# Nanobody design review: ribosomal silencing factor RsfS

The target is RsfS from Bacteroidota, a protein that keeps the two ribosomal subunits from joining. The site considered here spans the face of a β-sheet and the helices and loops beside it.

Target sequence: MTEKKIKKTTKKNTNSNLLETIIEAVKDKKGQDIITIDLRSITSRVCDYFVICNADSNVHVQSIARGVEDIVKKNLSEKPYSKEGLKNSQWVLLDYVSIVVHVLETSFREYYNLEGLWADAKITHN

Starting nanobody (VHH) sequence: EVQLVESGGGLVQPGRSLTLSCAASGFTFDWLFAGWYRQAPGKQRELVAAIVARFDIYADSVKGRFTISRDNAKNSIYLQMNSLRPEDTALYYCARVILSDSGDKIVWGQGTQVTVSS

The predicted pose of the binder on its target:
Amino acid sequence: MTEKKIKKTTKKNTNSNLLETIIEAVKDKKGQDIITIDLRSITSRVCDYFVICNADSNVHVQSIARGVEDIVKKNLSEKPYSKEGLKNSQWVLLDYVSIVVHVLETSFREYYNLEGLWADAKITHN
Amino acid sequence: EVQLVESGGGLVQPGRSLTLSCAASGFTFDWLFAGWYRQAPGKQRELVAAIVARFDIYADSVKGRFTISRDNAKNSIYLQMNSLRPEDTALYYCARVILSDSGDKIVWGQGTQVTVSS
């Protein structure tokens, strides 16, 4: 039953509410070099945004990822559809359907060059 | 050791189709990302299509014409390229992020050439 969620949210749940909550959670957990990639300009998109950040160690990556999960669940009552990469926590992916969060150890972010993959998308530095 | 081998490239006329394949050798691993990139002479490598978790993502220049897919049983990804244009001429590479107990890694293939000309 979603009546409690409806009372807590007077509008339809929107990507802006989820996006803002995710970004604030990443900042709260001290995620570095936070960017938002707007994928809506890419045709075949199945999500609206990627949020990418990094941290200096895999322990910190895991802390950010779990922090995002906890804060999004607390504030919006949402859980990720799926999670990947928690075992080694060198690249953790949290899939919230409309928004996908990427938390990477700094050396992995540089090596994979994730930002370069989306050169055609609008990028916001947060 | 994981290696990626691309195949399916060739010379075709504009408007025709090709299917690229990328097979991984070795044990089947969990993976986070698989993608097709291309590089034309004198240009930077660019993303063409990717699978990120459950999402298929496409560059604007190929939308509606190219389709990425996966076959986990064959440890392979594919790129179906329809309505090919001369500007699709490039060396096409696949890349995957492989999850393993000893650390995650990105693996690139050597590439397969696609040439579209009349």

All structures and binding effects described here come from computational prediction, not from experiment. Residues are numbered sequentially along each chain, without an antibody numbering scheme. Each round is compared with the working design, the best variant up to that point.

## 1. I57L

Ile57 lies in the binder's CDR2. The starting design has no reliable placement on the target, so no contacts can be assigned to it.

The variant is predicted to bind far better and becomes the working design. Leu57 settles against the target's Val46, Phe50, Leu117 and Trp118. Leucine is the same size as isoleucine but branches farther from the backbone, which probably suits the shape of this hydrophobic patch.

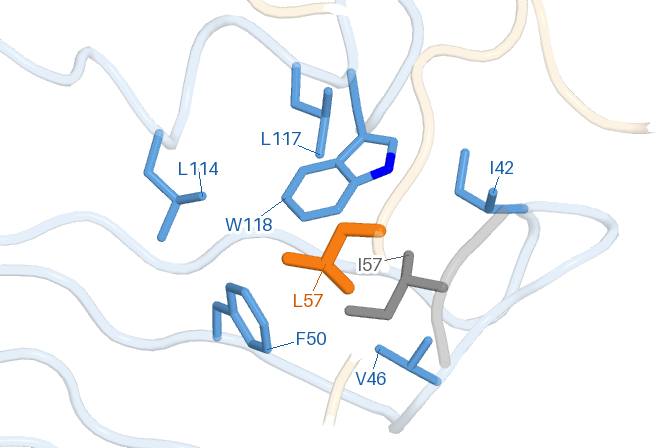
I57L with the old side chain in gray, the new one in orange, and target residues including Val46, Phe50, Leu117 and Trp118 in blue. Only one of the repeated predictions is pictured each time, with dashes for its possible hydrogen bonds; the text goes by what most predictions agree on, which may be fewer bonds.

## 2. L57I + V107F

The binder's Leu57, on the hydrophobic patch, returns to isoleucine. Its Val107, a CDR3 residue that only grazes target Tyr112, becomes phenylalanine.

The pair comes out behind in the prediction and is dropped. Ile57 no longer reaches target Val46, and Phe107 finds no lasting partner. Round 1 makes isoleucine a plausible cause, though the phenylalanine may also contribute.

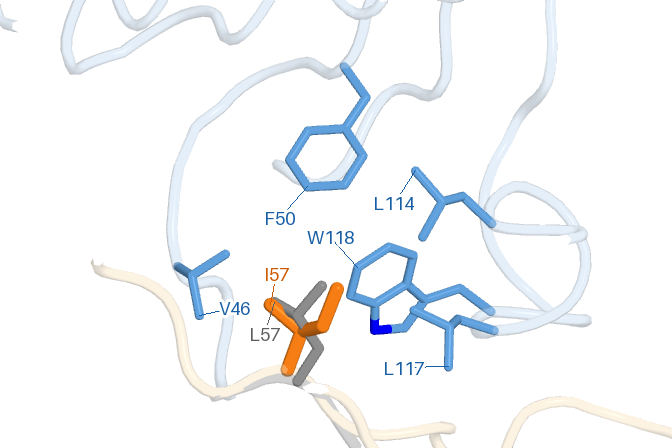
L57I beside target Val46, Phe50, Leu114, Leu117 and Trp118.

## 3. V97N

Val97, in the binder's CDR3, rests against three target aromatics: Trp91, Phe108 and Tyr112. Asparagine is similar in size but polar.

The predicted effect is strongly positive, and V97N joins I57L in the working design. Of the three, Asn97 keeps only Tyr112, but now hydrogen-bonds to it. Elsewhere, binder Val52, Phe55 and Ala59 gain contact with target Trp91, Phe50 and Leu117, respectively. A well-placed polar group seems to be worth more here than hydrophobic contact, perhaps because it also helps seat CDR2.

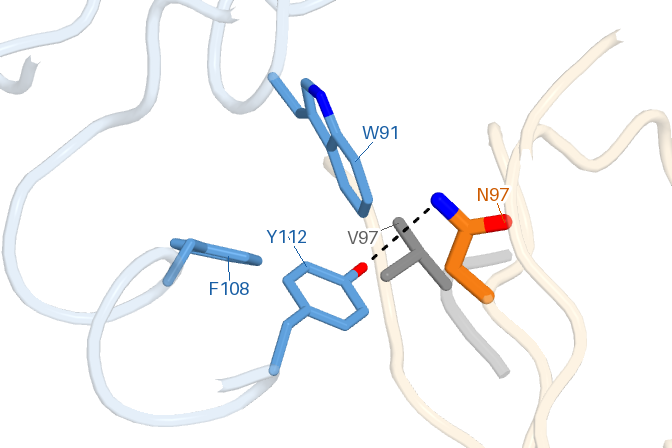
V97N with target Trp91, Phe108 and Tyr112.

## 4. F33I + N97M

The binder's Phe33, in CDR1, lies against target Trp91 and Tyr112, and its Asn97 hydrogen-bonds to that tyrosine. Both become nonaromatic hydrophobic residues.

The combination is computed to be highly unfavorable and is not kept. Ile33 retains both partners, while Met97 trades the hydrogen bond for contact with target Trp91 and Phe108. Losing either the bond or the ring could matter, and this round cannot separate them.

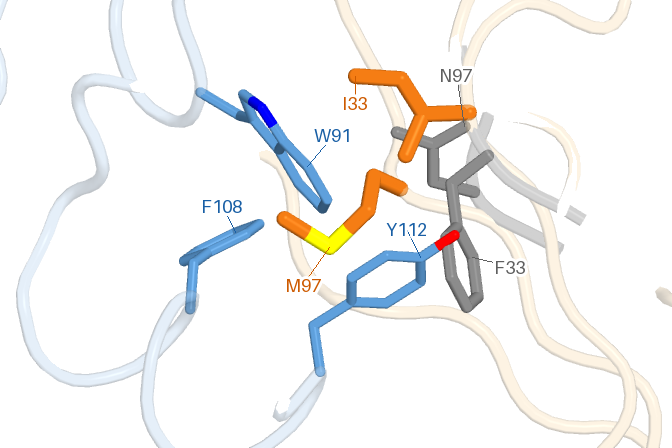
F33I + N97M near target Trp91, Phe108 and Tyr112.

## 5. F55N

Phe55, in the binder's CDR2, nestles among target Val46, Cys47, Phe50 and Val100.

With asparagine there, the design is predicted to bind much worse, so Phe55 stays. Asn55 touches only Val46 of that group, and the bond from binder Asn97 to target Tyr112 also disappears. A small amide probably cannot cover the nonpolar surface that the ring buried.

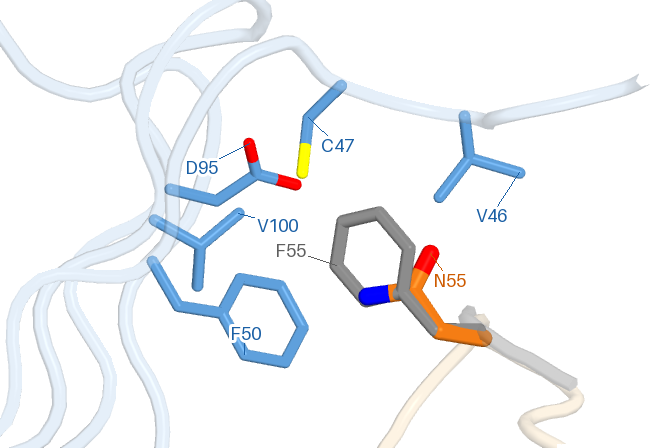
F55N among target Val46, Cys47, Phe50, Asp95 and Val100.

## 6. L57E

This mutation puts a charge at binder Leu57, which contacts target Val46, Phe50, Leu117 and Trp118.

It comes out far behind in the prediction, and leucine is retained. Glu57 still meets Phe50 and Trp118 and hydrogen-bonds to the latter, but loses the other two. That bond is unlikely to repay the cost of stripping water from a carboxylate in such a greasy spot.

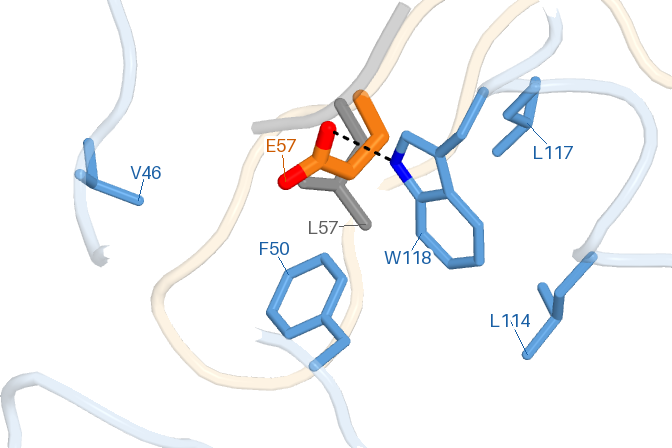
L57E beside target Val46, Phe50, Leu114, Leu117 and Trp118.

## 7. V52D + G103N

In the binder, Val52 of CDR2 leans on target Trp91, while Gly103 of CDR3 brushes target Asn88 and Gln90.

The predicted effect is strongly negative, and both mutations are discarded. The binder no longer adopts a dependable position, so no contacts are available to explain the result. A buried charge at 52 or reduced backbone freedom at 103 could be responsible.

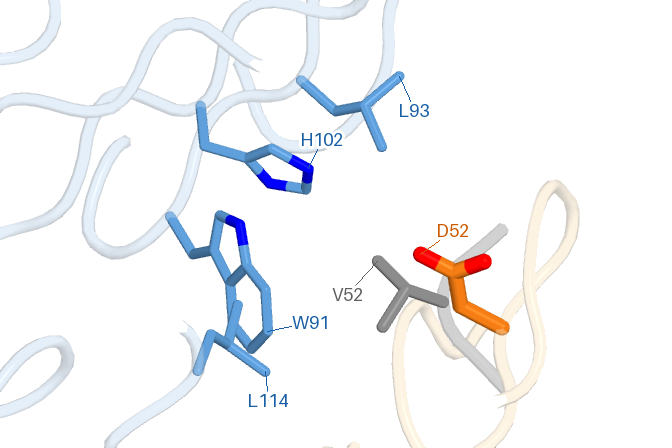
V52D with target Trp91, Leu93, His102 and Leu114.

## 8. F55Y + D104Y

Binder Phe55 occupies the patch around target Phe50. Binder Asp104, in CDR3, hydrogen-bonds to target Asn88, bonds through its own backbone to target Gln90, and touches target Gln90 and Phe108.

The double mutant is predicted to bind far worse, leaving the working design unchanged. Tyr55 gains a hydrogen bond to target Asp95 but loses target Cys47 and Phe50. Tyr104 keeps the backbone bond, yet only rests against Asn88, and binder Ser100 also loses its bond to that residue. Disruption at either site could account for the decline.

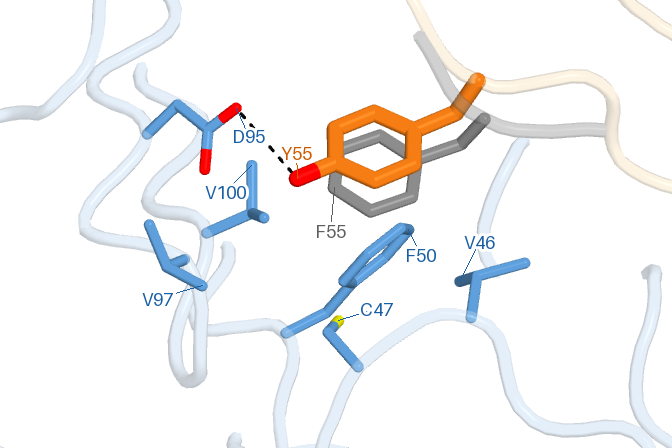
F55Y among target Val46, Cys47, Phe50, Asp95, Val97 and Val100.

## 9. R54M

Arg54, in the binder's CDR2, forms a salt bridge with target Asp95 and a hydrogen bond to the backbone of target Val97.

Methionine is computed to be very unfavorable and is not adopted. Met54 has no stable contact, and the whole binder shifts, losing packing in CDR1, CDR2 and the framework. The charge pair probably helps fix the nanobody's orientation.

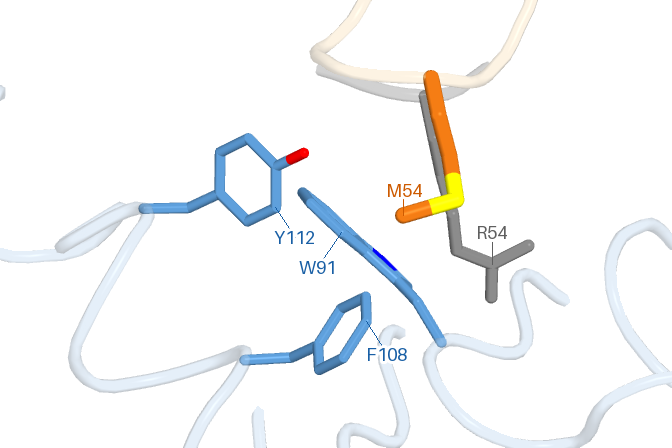
R54M, with the old binder laid onto the new pose and target Trp91, Phe108 and Tyr112 drawn.

## 10. A59P

Ala59, in the binder's CDR2, touches Leu117 on a target helix.

Proline comes out behind in the prediction, so alanine remains. Pro59 preserves that contact, but the neighboring binder Asp60 loses its hydrogen bonds to the backbone of target Leu117 and Ala119 and its salt bridge with target Lys122. The rigid ring may force a less suitable local backbone shape.

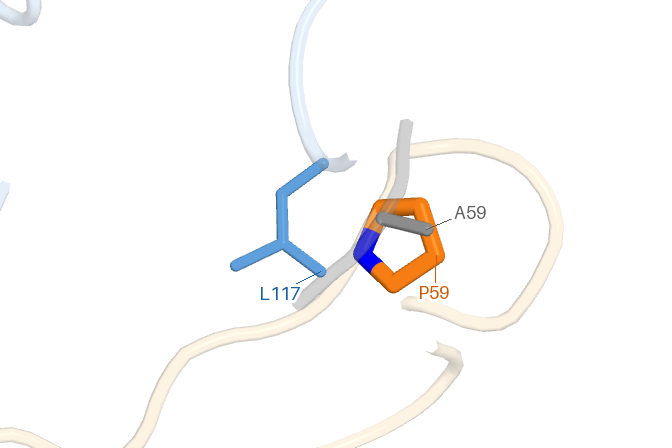
A59P next to target Leu117.

## 11. I98E

Ile98, in the binder's CDR3, has no consistent contact with the target.

Predicted binding is essentially unchanged, and the mutation is not carried forward. Glu98 likewise finds no partner, which probably explains why a charge is tolerated here.

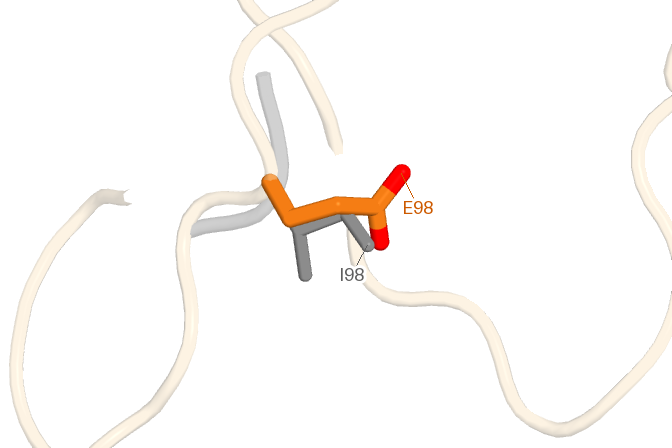
I98E, with no target residue near enough to draw.

## 12. I106P

Ile106, also in the binder's CDR3, lies across target Tyr111 and Tyr112.

The variant comes out about level in the prediction, and the working design keeps isoleucine. Pro106 contacts both rings and makes a backbone hydrogen bond to Tyr111. Gains and losses elsewhere appear to cancel: binder Tyr37 picks up packing against target Tyr112, for example, while binder Ala59 and Asp60 lose contacts with target Leu117.

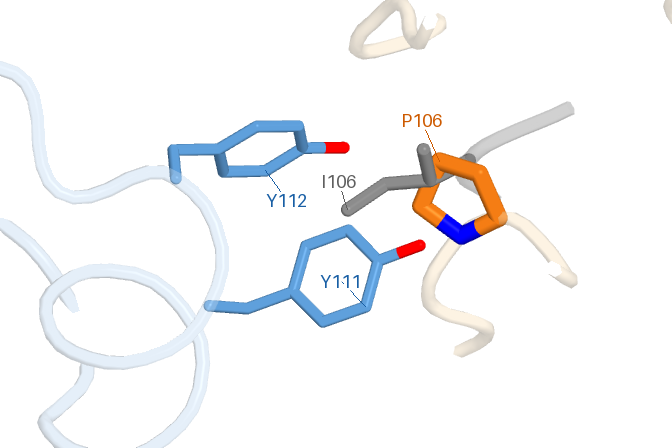
I106P against target Tyr111 and Tyr112.

## 13. F55Y

Tyrosine now replaces binder Phe55 with no accompanying mutation. The original ring contacts target Val46, Cys47, Phe50 and Val100.

The predicted effect is neutral, and Phe55 is retained. Tyr55 loses target Phe50 but hydrogen-bonds to target Asp95, while binder Arg54 loses its bond to the target backbone. Either aromatic ring seems adequate, which suggests that the decline in round 8 comes from D104Y, alone or in combination.

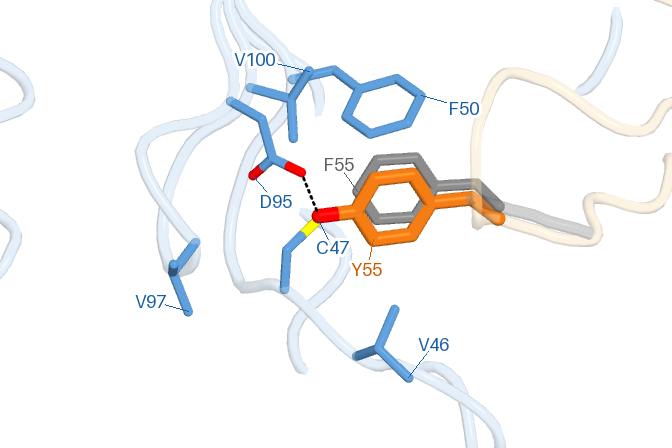
F55Y with target Val46, Cys47, Phe50, Asp95, Val97 and Val100.

## 14. F33L

Binder Phe33, which sits against target Trp91 and Tyr112, becomes leucine.

This variant is predicted to bind much worse and is set aside. Leu33 touches the same two residues, but binder Phe55 loses target Cys47 and Phe50, and binder Ala59 loses target Leu117. A flat ring at 33 may be needed to seat the wider interface, which would also fit the result with isoleucine in round 4.

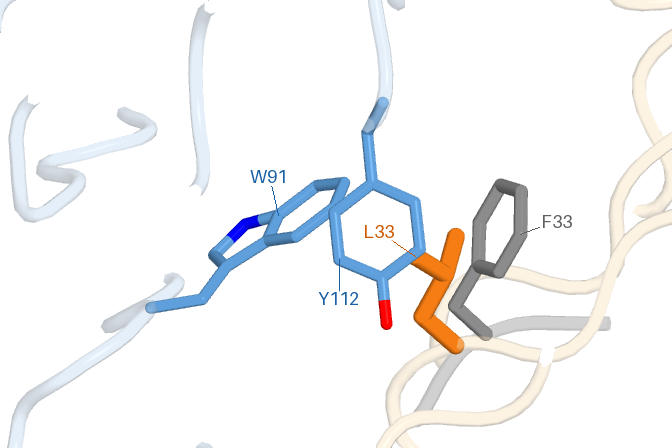
F33L beside target Trp91 and Tyr112.

## 15. N97W

Binder Asn97, the hydrogen-bond partner of target Tyr112, is exchanged for the largest aromatic side chain.

The mutation is computed to be strongly unfavorable, so asparagine stays. Trp97 contacts target Trp91 and Tyr112 without the bond. Binder Phe33 loses Tyr112, and binder Leu32 loses target Glu84 and Trp91, suggesting that the indole crowds CDR1. Like valine and methionine, tryptophan fails to reproduce the amide's polar contact.

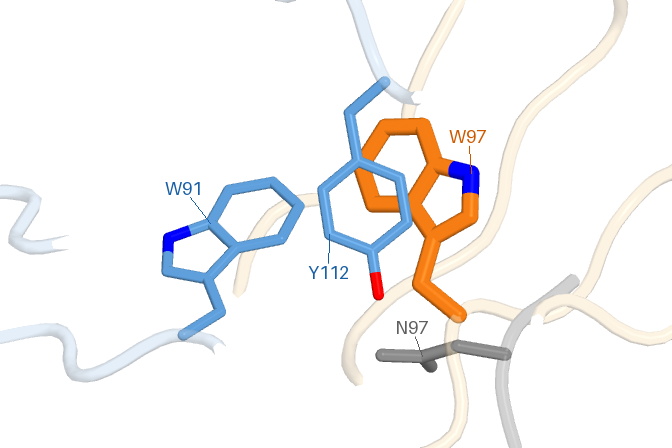
N97W beside target Trp91 and Tyr112.

## 16. L32Y + I98G

Leu32, in the binder's CDR1, touches target Glu84 and Trp91. Binder Ile98 has no regular partner on the target.

The pair comes out ahead in the prediction, and both mutations enter the working design. Tyr32 keeps leucine's partners, extends to target Gly85 and Leu93, and hydrogen-bonds to the backbone of Trp91. Gly98 stays out of contact, though binder Ile106 now reaches target Ser107 and the backbone of binder Val107 bonds to target Tyr111. Some CDR2 contacts, at Val52, Ala59 and Asp60, are lost. Tyrosine's wider coverage of the sheet is a plausible reason for the gain, but glycine may also let CDR3 adjust, and neither mutation is tested alone.

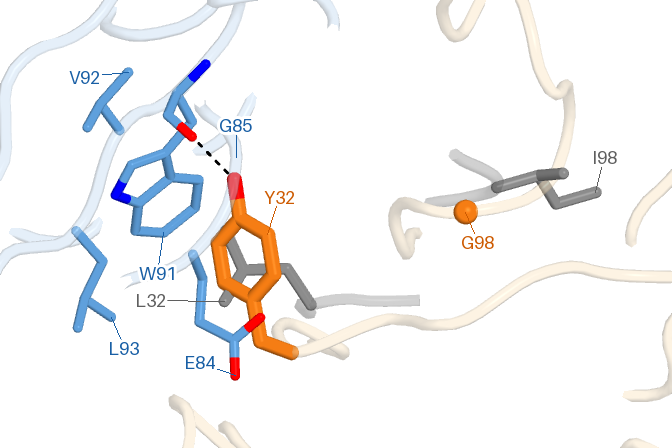
L32Y + I98G with target Glu84, Gly85, Trp91, Val92 and Leu93.

## 17. A53S

Ala53, in the binder's CDR2, makes only glancing contact with target Leu93.

The prediction shows no appreciable change, and alanine is kept. Ser53 is just as loosely engaged, and its hydroxyl apparently finds nothing on the target to bond with.

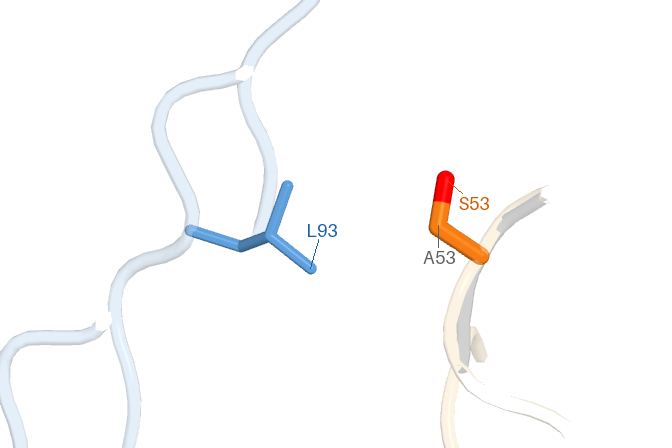
A53S near target Leu93.

## The resulting design

The best design overall comes from round 16 and carries L32Y + I57L + V97N + I98G. It is predicted to bind far better than the start, and its interface is modelled with confidence.

Final sequence: EVQLVESGGGLVQPGRSLTLSCAASGFTFDWYFAGWYRQAPGKQRELVAAIVARFDLYADSVKGRFTISRDNAKNSIYLQMNSLRPEDTALYYCARNGLSDSGDKIVWGQGTQVTVSS

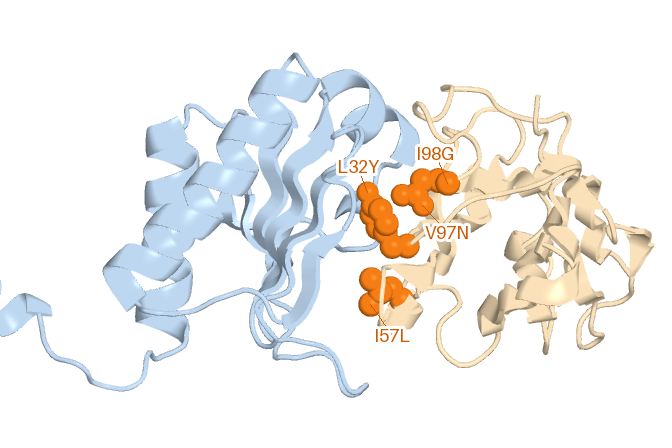
The whole final complex, with the target in pale blue, the binder in pale orange and the side chains that differ from the start as orange spheres.

## What RsfS wants from a binder

The predictions favor a CDR2 that covers the hydrophobic surface around target Val46, Phe50, Leu117 and Trp118, using leucine at binder position 57 and phenylalanine or tyrosine at 55. Beside them, binder Arg54 supplies a positive charge for target Asp95.

Around target Trp91 and Tyr112, they favor an aromatic ring at binder position 33 and a small hydrogen-bonding amide at 97. Tyrosine at 32 is favored when paired with glycine at 98.

At the edges, binder Asp101 pairs with target Lys87, binder Asp104 bonds through its backbone to target Gln90, and binder Ile106 lies along the target's Tyr111 helix. The framework's Tyr37, Leu47 and Trp108 add packing, though their importance is untested.

Binder positions 53, 98 and 106 tolerate the substitutions tried. The predictions argue against isoleucine or a negative charge at 57, losing the ring at 33 or 55, removing the charge at 54, hydrophobic side chains at 97 and proline at 59. D104Y, V107F and V52D + G103N also warrant caution, although they appear only in double mutants.